# Side-chain substitutions in a minibinder for the probable acetyltransferase YjgM

The surface that this binder covers on the probable acetyltransferase YjgM consists mostly of loops, with a few residues contributed by strands and helices. Prolines, tyrosines and a tryptophan offer rings to pack against, while glutamates and exposed backbone groups offer polar partners. The 88-residue minibinder meets this surface mainly through its second and third helices.

Target sequence: MIIIREIQQKDNQVIAKIVRNVLMEFGAPKVGTAYADPQLDFLFETYQNPKTKYFIVQKNENIIGGAGIAPLENEANTICELQKMYFLPEARGLGIGLQLMNKCLTIAKNFGYEKCYLETMPYMEAAQKLYKKVGFEYLCEPMGNTGHTSCPVWMIKHLTIDNK

Starting design: MGYMERELRRHYRIQRRRMGNTASKRDQRQFEFLYEHMLKVVRAYEEGKISARRLMRAFERKLRFAEASGNKELAALIRSAIRALRRA

In silico complex, binder last:
């Protein structure tokens, strides 16, 4: 049974471990990626702010991934960032990523965001295919101040235009 | 073909040869992926769609990735592109 639900405080340790494990699986640098983000161990608390949401994907009682939406730091309040979208290997290829992405984009739109931004890595090929499928396009330069200085791929989706 | 695209393609060939087939498959895929993206942004620059300053920002972020990843040939390619842009 696959369930998408909002993060709870009890999830903090497990989701942080999942994010770090997935980053290491792909060989991402520890510095300049989500691996070293100070909020990674406190995602529940981080997503208690206005216009933020983090979702957990659960298979039976086991957390297998998640993703969230928050304001893009150092940009207009109409631009959000898709954050920490990662899945254990057993969650991949099941259509779960598309379901979670659509849930995140719907919530972002309901919060009044006009654009959704993300940063990713060249070797995150399955994720990039999903992002393109739902209407993200590559940007020539980064936006905001995410602290992810080792993420060289940037994408944006227009929420109010692309949904027509 | 404009100056920046000629320089990028020239340095790609040099660094691709140095990389050979002995680098990890991950490093080879990163190199090809970022080269293709750099070509697209260089073409946009030469068409007047983005400024030299924006092109430099894109190159500098990609260089940080290459350095953090230890991909020496990719880093050298990007450094060469930065030098060429400074001369343009």
């Amino acid at each position: 049974m696959i369930i998408i639900r909002e993060i709870q405080q009890k999830d903090n340790q497990v989701i942080a471990k999942i994010v770090r494990n997935v980053l290491m699986e792909f060989g991402a640098p520890k510095v300049g990626t989500a691996y070293a983000d100070p909020q990674l161990d406190f995602l529940f608390e981080t997503y208690q702010n206005p216009k933020t949401k983090y979702f957990i994907v659960q298979k039976n009682e086991n957390i297998i991934g998640g993703a969230g939406i928050a304001p893009l730091e150092n940009e207009a309040n109409t631009i959000c960032e898709l954050q920490k979208m990662y899945f254990l290997p057993e969650a991949r290829g099941l259509g779960i990523g598309l379901q979670l992405m659509n849930k995140c984009l719907t919530i972002a739109k309901n919060f009044g965001y006009e654009k959704c931004y993300l940063e990713t890595m060249p070797y995150m090929e399955a994720a990039q295919k999903l992002y393109k499928k739902v209407g993200f396009e590559y940007l020539c330069e980064p936006m905001g101040n995410t602290g992810h200085t080792s993420c060289p791929v940037w994408m944006i989706k227009h929420l109010t235009i692309d949904n027509k | 073909m404009g100056y920046m695209e000629r320089e990028l393609r020239r340095h790609y060939r040099i660094q691709r040869r140095r990389m050979g087939n002995t680098a990890s498959k991950r490093d080879q895929r990163q190199f090809e992926f970022l080269y293709e993206h750099m070509l697209k942004v260089v073409r946009a620059y030469e068409e007047g769609k983005i400024s030299a300053r924006r092109l430099m920002r894109a190159f500098e972020r990609k260089l940080r990735f290459a350095e953090a990843s230890g991909n020496k040939e990719l880093a050298a390619l990007i450094r060469s592109a930065i030098r060429a842009l400074r001369r343009a």

All structures and binding effects described here come from computation, and none is an experimental observation. Each candidate is made from the working design, meaning the best so far, and is compared with it. Substitutions always refer to binder residues.

## R54->V

The substitution R54->V in helix 3 leaves computed binding about level. The arginine lies against target E141 and forms a salt bridge with it, whereas valine keeps only the packing. Binder R61 also loses its salt bridge to target E119 and its hydrogen bond to the backbone of target H148. These polar links appear to add little net benefit, perhaps because water competes for the same groups. The starting design remains the working design.

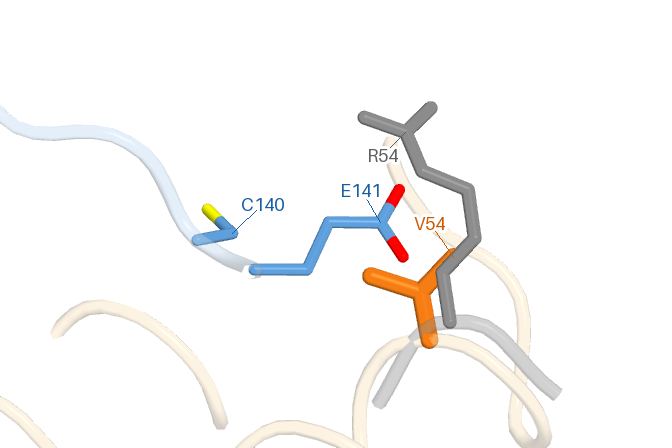
R54->V near target C140 and E141, with the old side chain in gray, the new one in orange and target residues in blue. Each close-up shows one of several predicted models, with close polar atoms joined by dashes; the discussion ignores those that don't recur across predictions.

## R57->K

R57->K, about a turn further along helix 3, is predicted to be tolerated, without a gain. The arginine pairs with target E141 and donates a hydrogen bond to the backbone of target P142. Lysine preserves the charge but finds no lasting partner on the target, which suggests that both contacts are dispensable. The working design keeps R57.

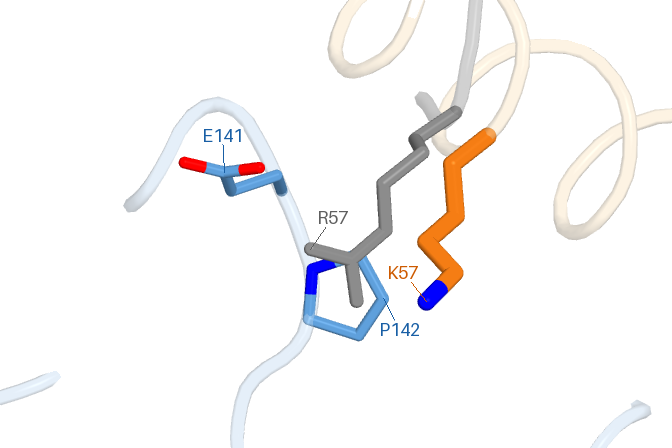
R57->K beside target E141 and P142.

## L34->K

With L34->K in helix 2, computed binding goes down sharply. Leucine rests against target P122 and P152, and the lysine candidate cannot be placed reliably on the target. Proline rings make a good nonpolar seat for leucine. A lysine there would probably have to shed water from its charged tip with no compensating partner, and the substitution is not retained.

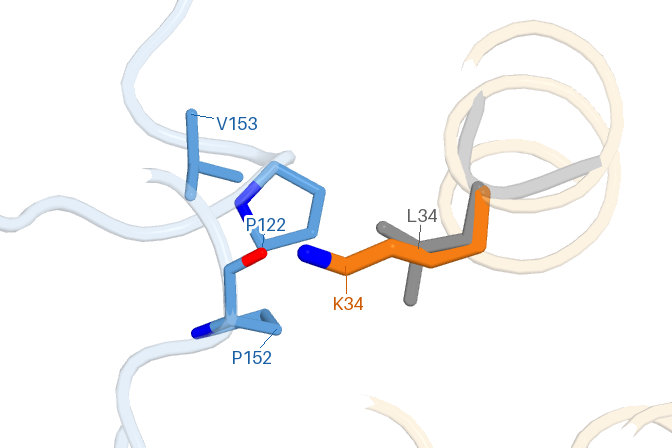
L34->K laid onto the pose of the earlier design, with target P122, P152 and V153.

## R64->N

R64->N in helix 3 is computed to be strongly favorable. The long arginine only grazes target T149 and S150, while asparagine forms a hydrogen bond to the backbone of T149. A short amide seems to match the distance to this loop, and it has less flexibility to lose on binding. The gain comes even though binder R61 gives up its hydrogen bond to target H148 and binder F65 loses contact with target S150. This candidate becomes the working design.

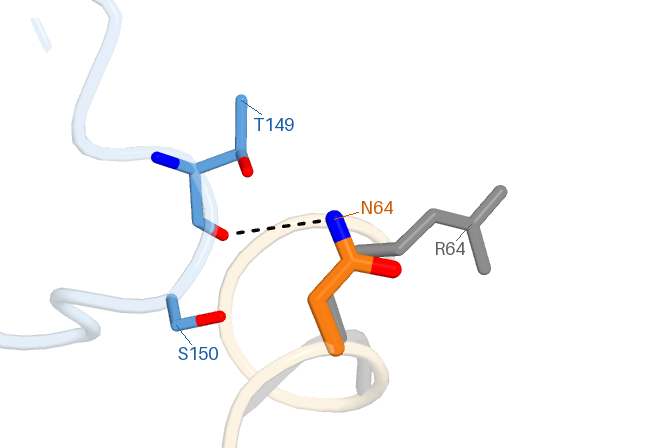
R64->N next to target T149 and S150.

## Q30->D

Computed binding goes up by a large margin with Q30->D in helix 2. Glutamine lies against target Y123, and the shorter aspartate lies against the neighboring P122 instead. A better fit to this loop is possible, but the new charge makes no salt bridge, and the shift in contact does not explain the size of the effect. D30 is carried forward together with N64.

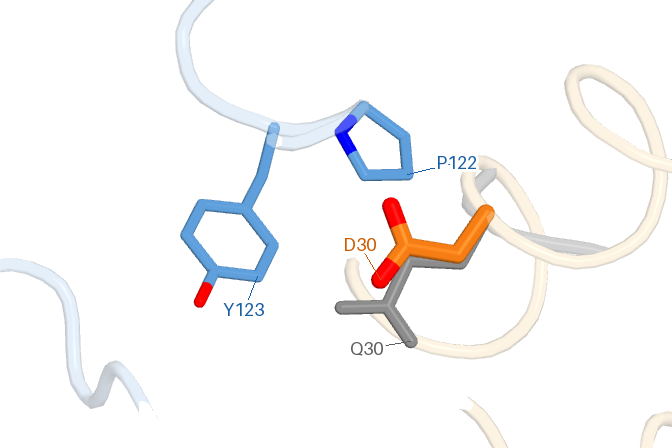
Q30->D with target P122 and Y123.

## F65->V

F65->V in helix 3 is predicted to be severely damaging. The phenyl ring spans target M121, P122, Y123 and P152, sharing the prolines with binder L34. With valine, no dependable bound arrangement emerges. Its small side chain presumably cannot reach across this nonpolar patch, and F65 stays.

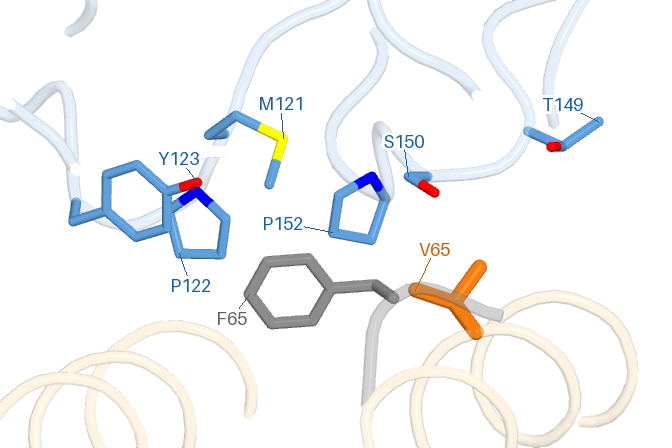
F65->V facing target M121, P122, Y123, T149, S150 and P152.

## F65->Y

The substitution F65->Y is computed to be unfavorable, though less so than valine. Tyrosine keeps the ring's contacts with target M121, P122, Y123 and P152, and also touches target S150. The contacts alone therefore do not account for the loss. One possibility is that the added hydroxyl crowds the site or is partly buried without a hydrogen-bond partner. The working design is unchanged.

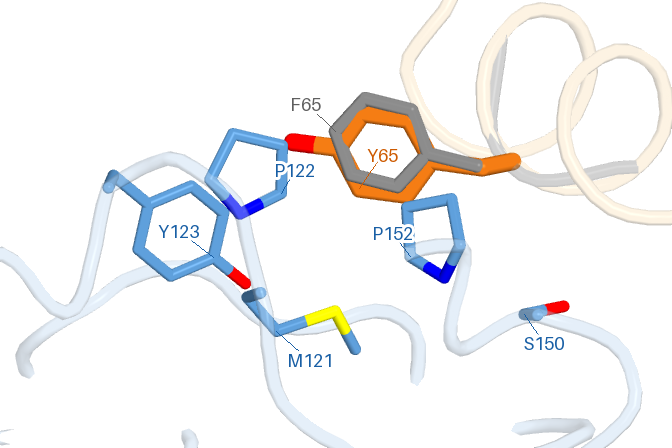
F65->Y among target M121, P122, Y123, S150 and P152.

## F65->I

With F65->I, computed binding goes down steeply. Phenylalanine's packing across the target prolines gives way to a complex whose geometry is uncertain. Isoleucine is strongly hydrophobic, so nonpolar character alone seems insufficient. Taken together, valine, tyrosine and isoleucine suggest a preference for a flat aromatic ring with no polar tip. Phenylalanine is retained.

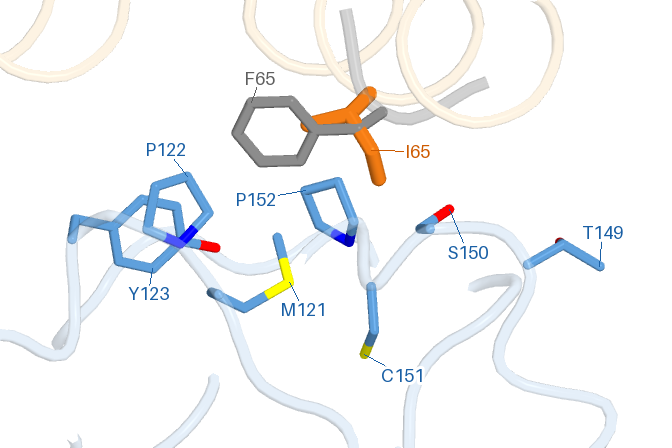
F65->I with target M121 to Y123 and T149 to P152.

## R29->E + V41->S

The helix 2 pair R29->E + V41->S is predicted to be advantageous. Serine preserves valine's packing against target C140 and adds a hydrogen bond to that residue's backbone. At binder position 29, a salt bridge with target E125 is replaced by two negative charges in close proximity, which would ordinarily be a cost. The new hydrogen bond may outweigh it, but neither substitution is examined alone, so the gain belongs to the pair. Both enter the working design.

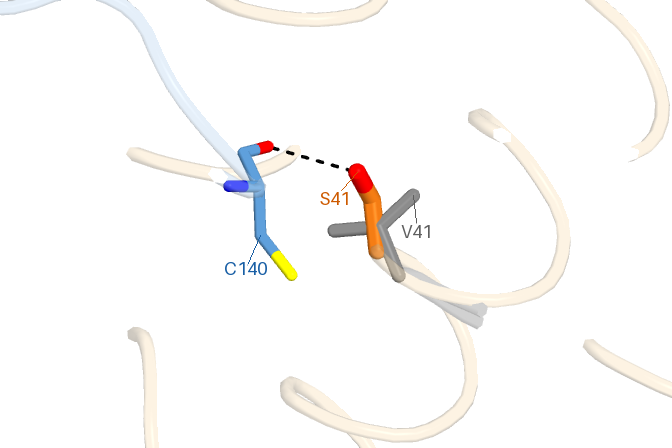
V41->S beside target C140.

## R54->L

R54->L makes no appreciable difference to computed binding. Leucine stays in contact with target E141 but cannot form the arginine's salt bridge. This agrees with the valine candidate and suggests that a hydrocarbon side chain serves about as well here as an ion pair. The working design keeps R54.

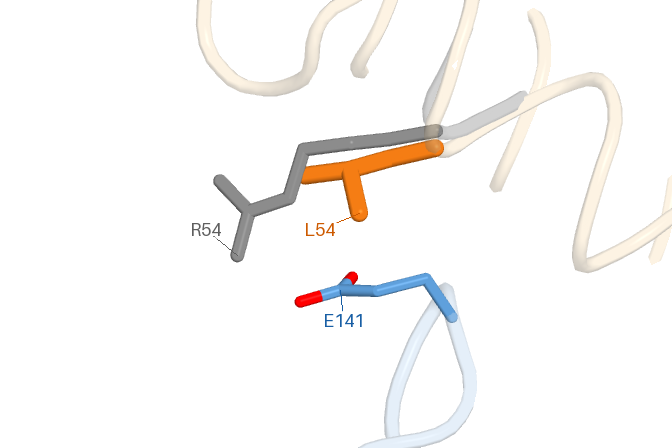
R54->L against target E141.

## F33->V + R57->L

Combining F33->V + R57->L, one in each contact helix, is predicted to be tolerated. Binder F33 touches target P122, Q128, Y138 and V153, whereas valine only just reaches P122. In the present working design R57 simply leans on target P142, and leucine does the same.

New contacts appear elsewhere: binder H37 meets target V153, binder I50 meets target E141, and binder R54 forms a hydrogen bond to the backbone of target P142. These may offset the missing ring, showing how a residue with broad contacts can still be replaceable. With no net gain, the pair is not adopted.

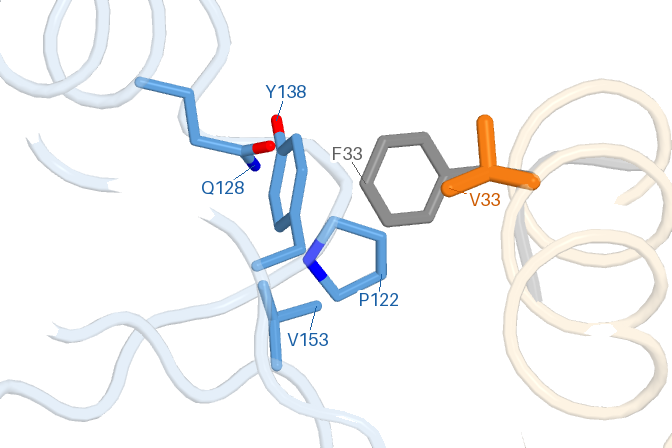
F33->V with target P122, Q128, Y138 and V153.

## H37->M + A58->V

Computed binding holds roughly steady with H37->M + A58->V. In helix 2, methionine takes over histidine's contact with target Y138. In helix 3, valine keeps alanine's contact with target W154 and extends to target E141. Meanwhile binder F33 parts from target Q128, and binder R54 loses its packing against E141. The pair seems to redistribute packing without improving it, and the working design stands.

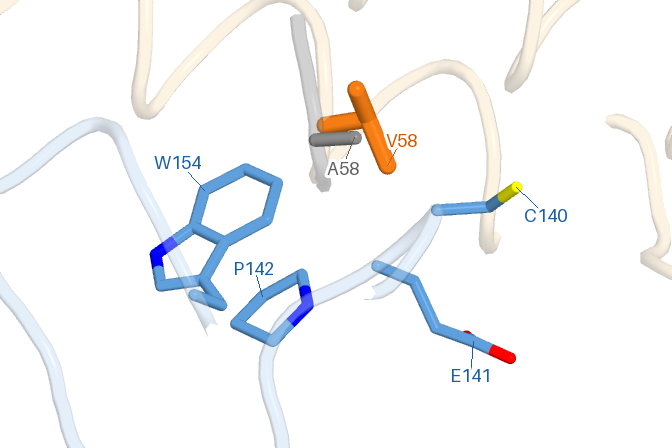
A58->V near target C140, E141, P142 and W154.

## A58->E

A58->E is computed to be highly unfavorable. Where alanine sets a methyl group against target W154, glutamate presses against both W154 and C140. Binder S41 loses its hydrogen bond and packing with target C140, and binder R57 loses target P142, although binder I50 gains contact with C140. Since valine is accommodated in the preceding pair, the likely difficulty is glutamate's length and negative charge in a confined site near target E141. Alanine stays.

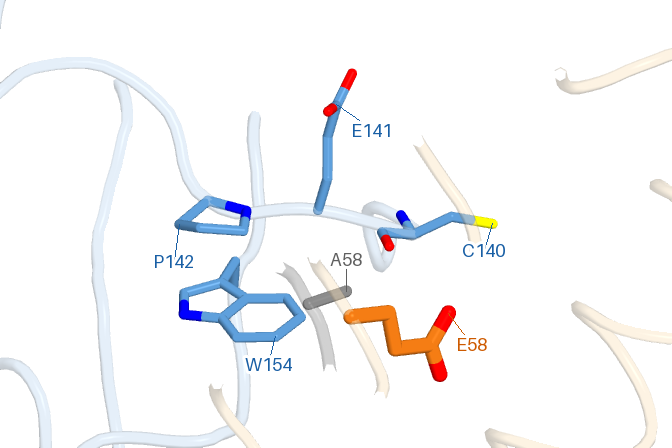
A58->E with target C140, E141, P142 and W154.

## E29->Y

E29->Y in helix 2 is predicted to be roughly neutral. Tyrosine removes the like-charge pairing with target E125 and lies against both E125 and P122, while binder A58 gains contact with target E141. The lack of improvement suggests that the repulsion is mild, perhaps screened by water, and that extra packing here is worth little. E29 remains.

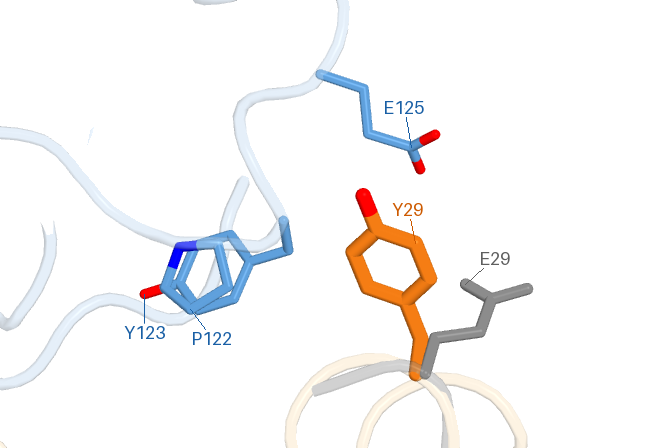
E29->Y beside target P122, Y123 and E125.

## R54->K + K62->M

For the helix 3 pair R54->K + K62->M, computed binding is essentially unchanged. Lysine at position 54 reproduces both the packing and the salt bridge with target E141. Methionine at position 62 lies along target P152 and W154 as the original lysine does, but lacks its hydrogen bond to the P152 backbone. Binder D30 also loses touch with target P122. The nonpolar stem of K62 may thus matter more than its charged tip. Neither substitution is carried forward.

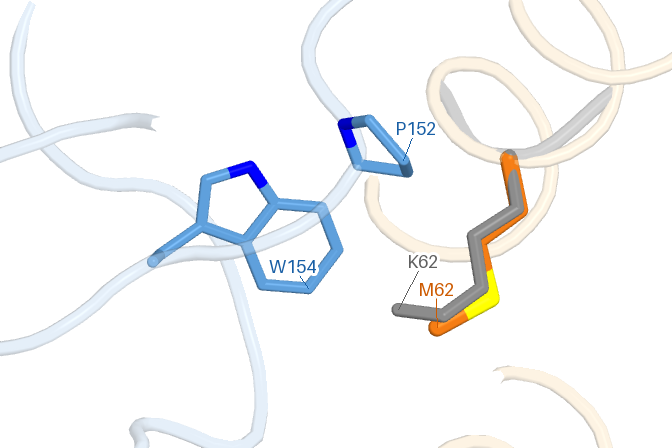
K62->M against target P152 and W154.

## The resulting design

The best design of the series carries R29->E + Q30->D + V41->S + R64->N. Its computed binding is far above that of the starting design, and its interface is predicted with confidence.

Final sequence: MGYMERELRRHYRIQRRRMGNTASKRDQEDFEFLYEHMLKSVRAYEEGKISARRLMRAFERKLNFAEASGNKELAALIRSAIRALRRA

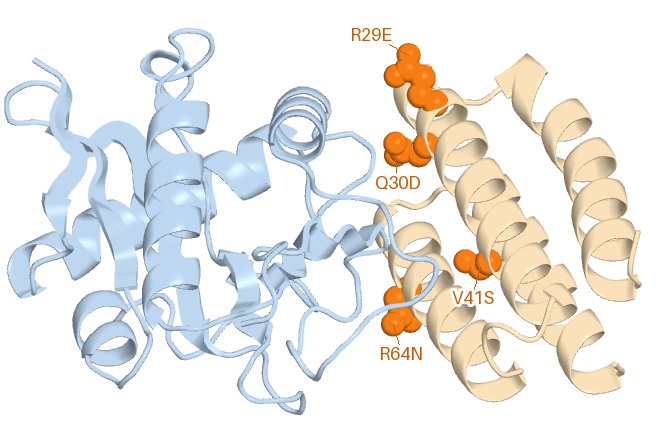
The whole final complex, with the target in pale blue, the binder in pale orange and the side chains that differ from the start as orange spheres.

## What YjgM asks of a binder

The predictions favor a nonpolar center, with binder L34 and F65 covering target P122 and P152. Leucine is much preferred to lysine at position 34, and phenylalanine surpasses every alternative examined at 65.

Around that center they favor short polar side chains: asparagine at binder position 64 to meet the backbone of target T149, and aspartate at 30 beside target P122. Serine at 41 reaches the backbone of target C140 and is favored in combination with glutamate at 29. Binder position 58, against target W154, is best kept small and uncharged.

Salt bridges from binder positions 54 and 57 to target E141 appear optional, and position 29 accepts either glutamate or tyrosine. Positions 33, 37 and 62 tolerate the nonpolar replacements examined, at least within their pairs. The changes to avoid, according to the predictions, are lysine at 34, glutamate at 58, and a branched aliphatic side chain or, less severely, tyrosine at 65.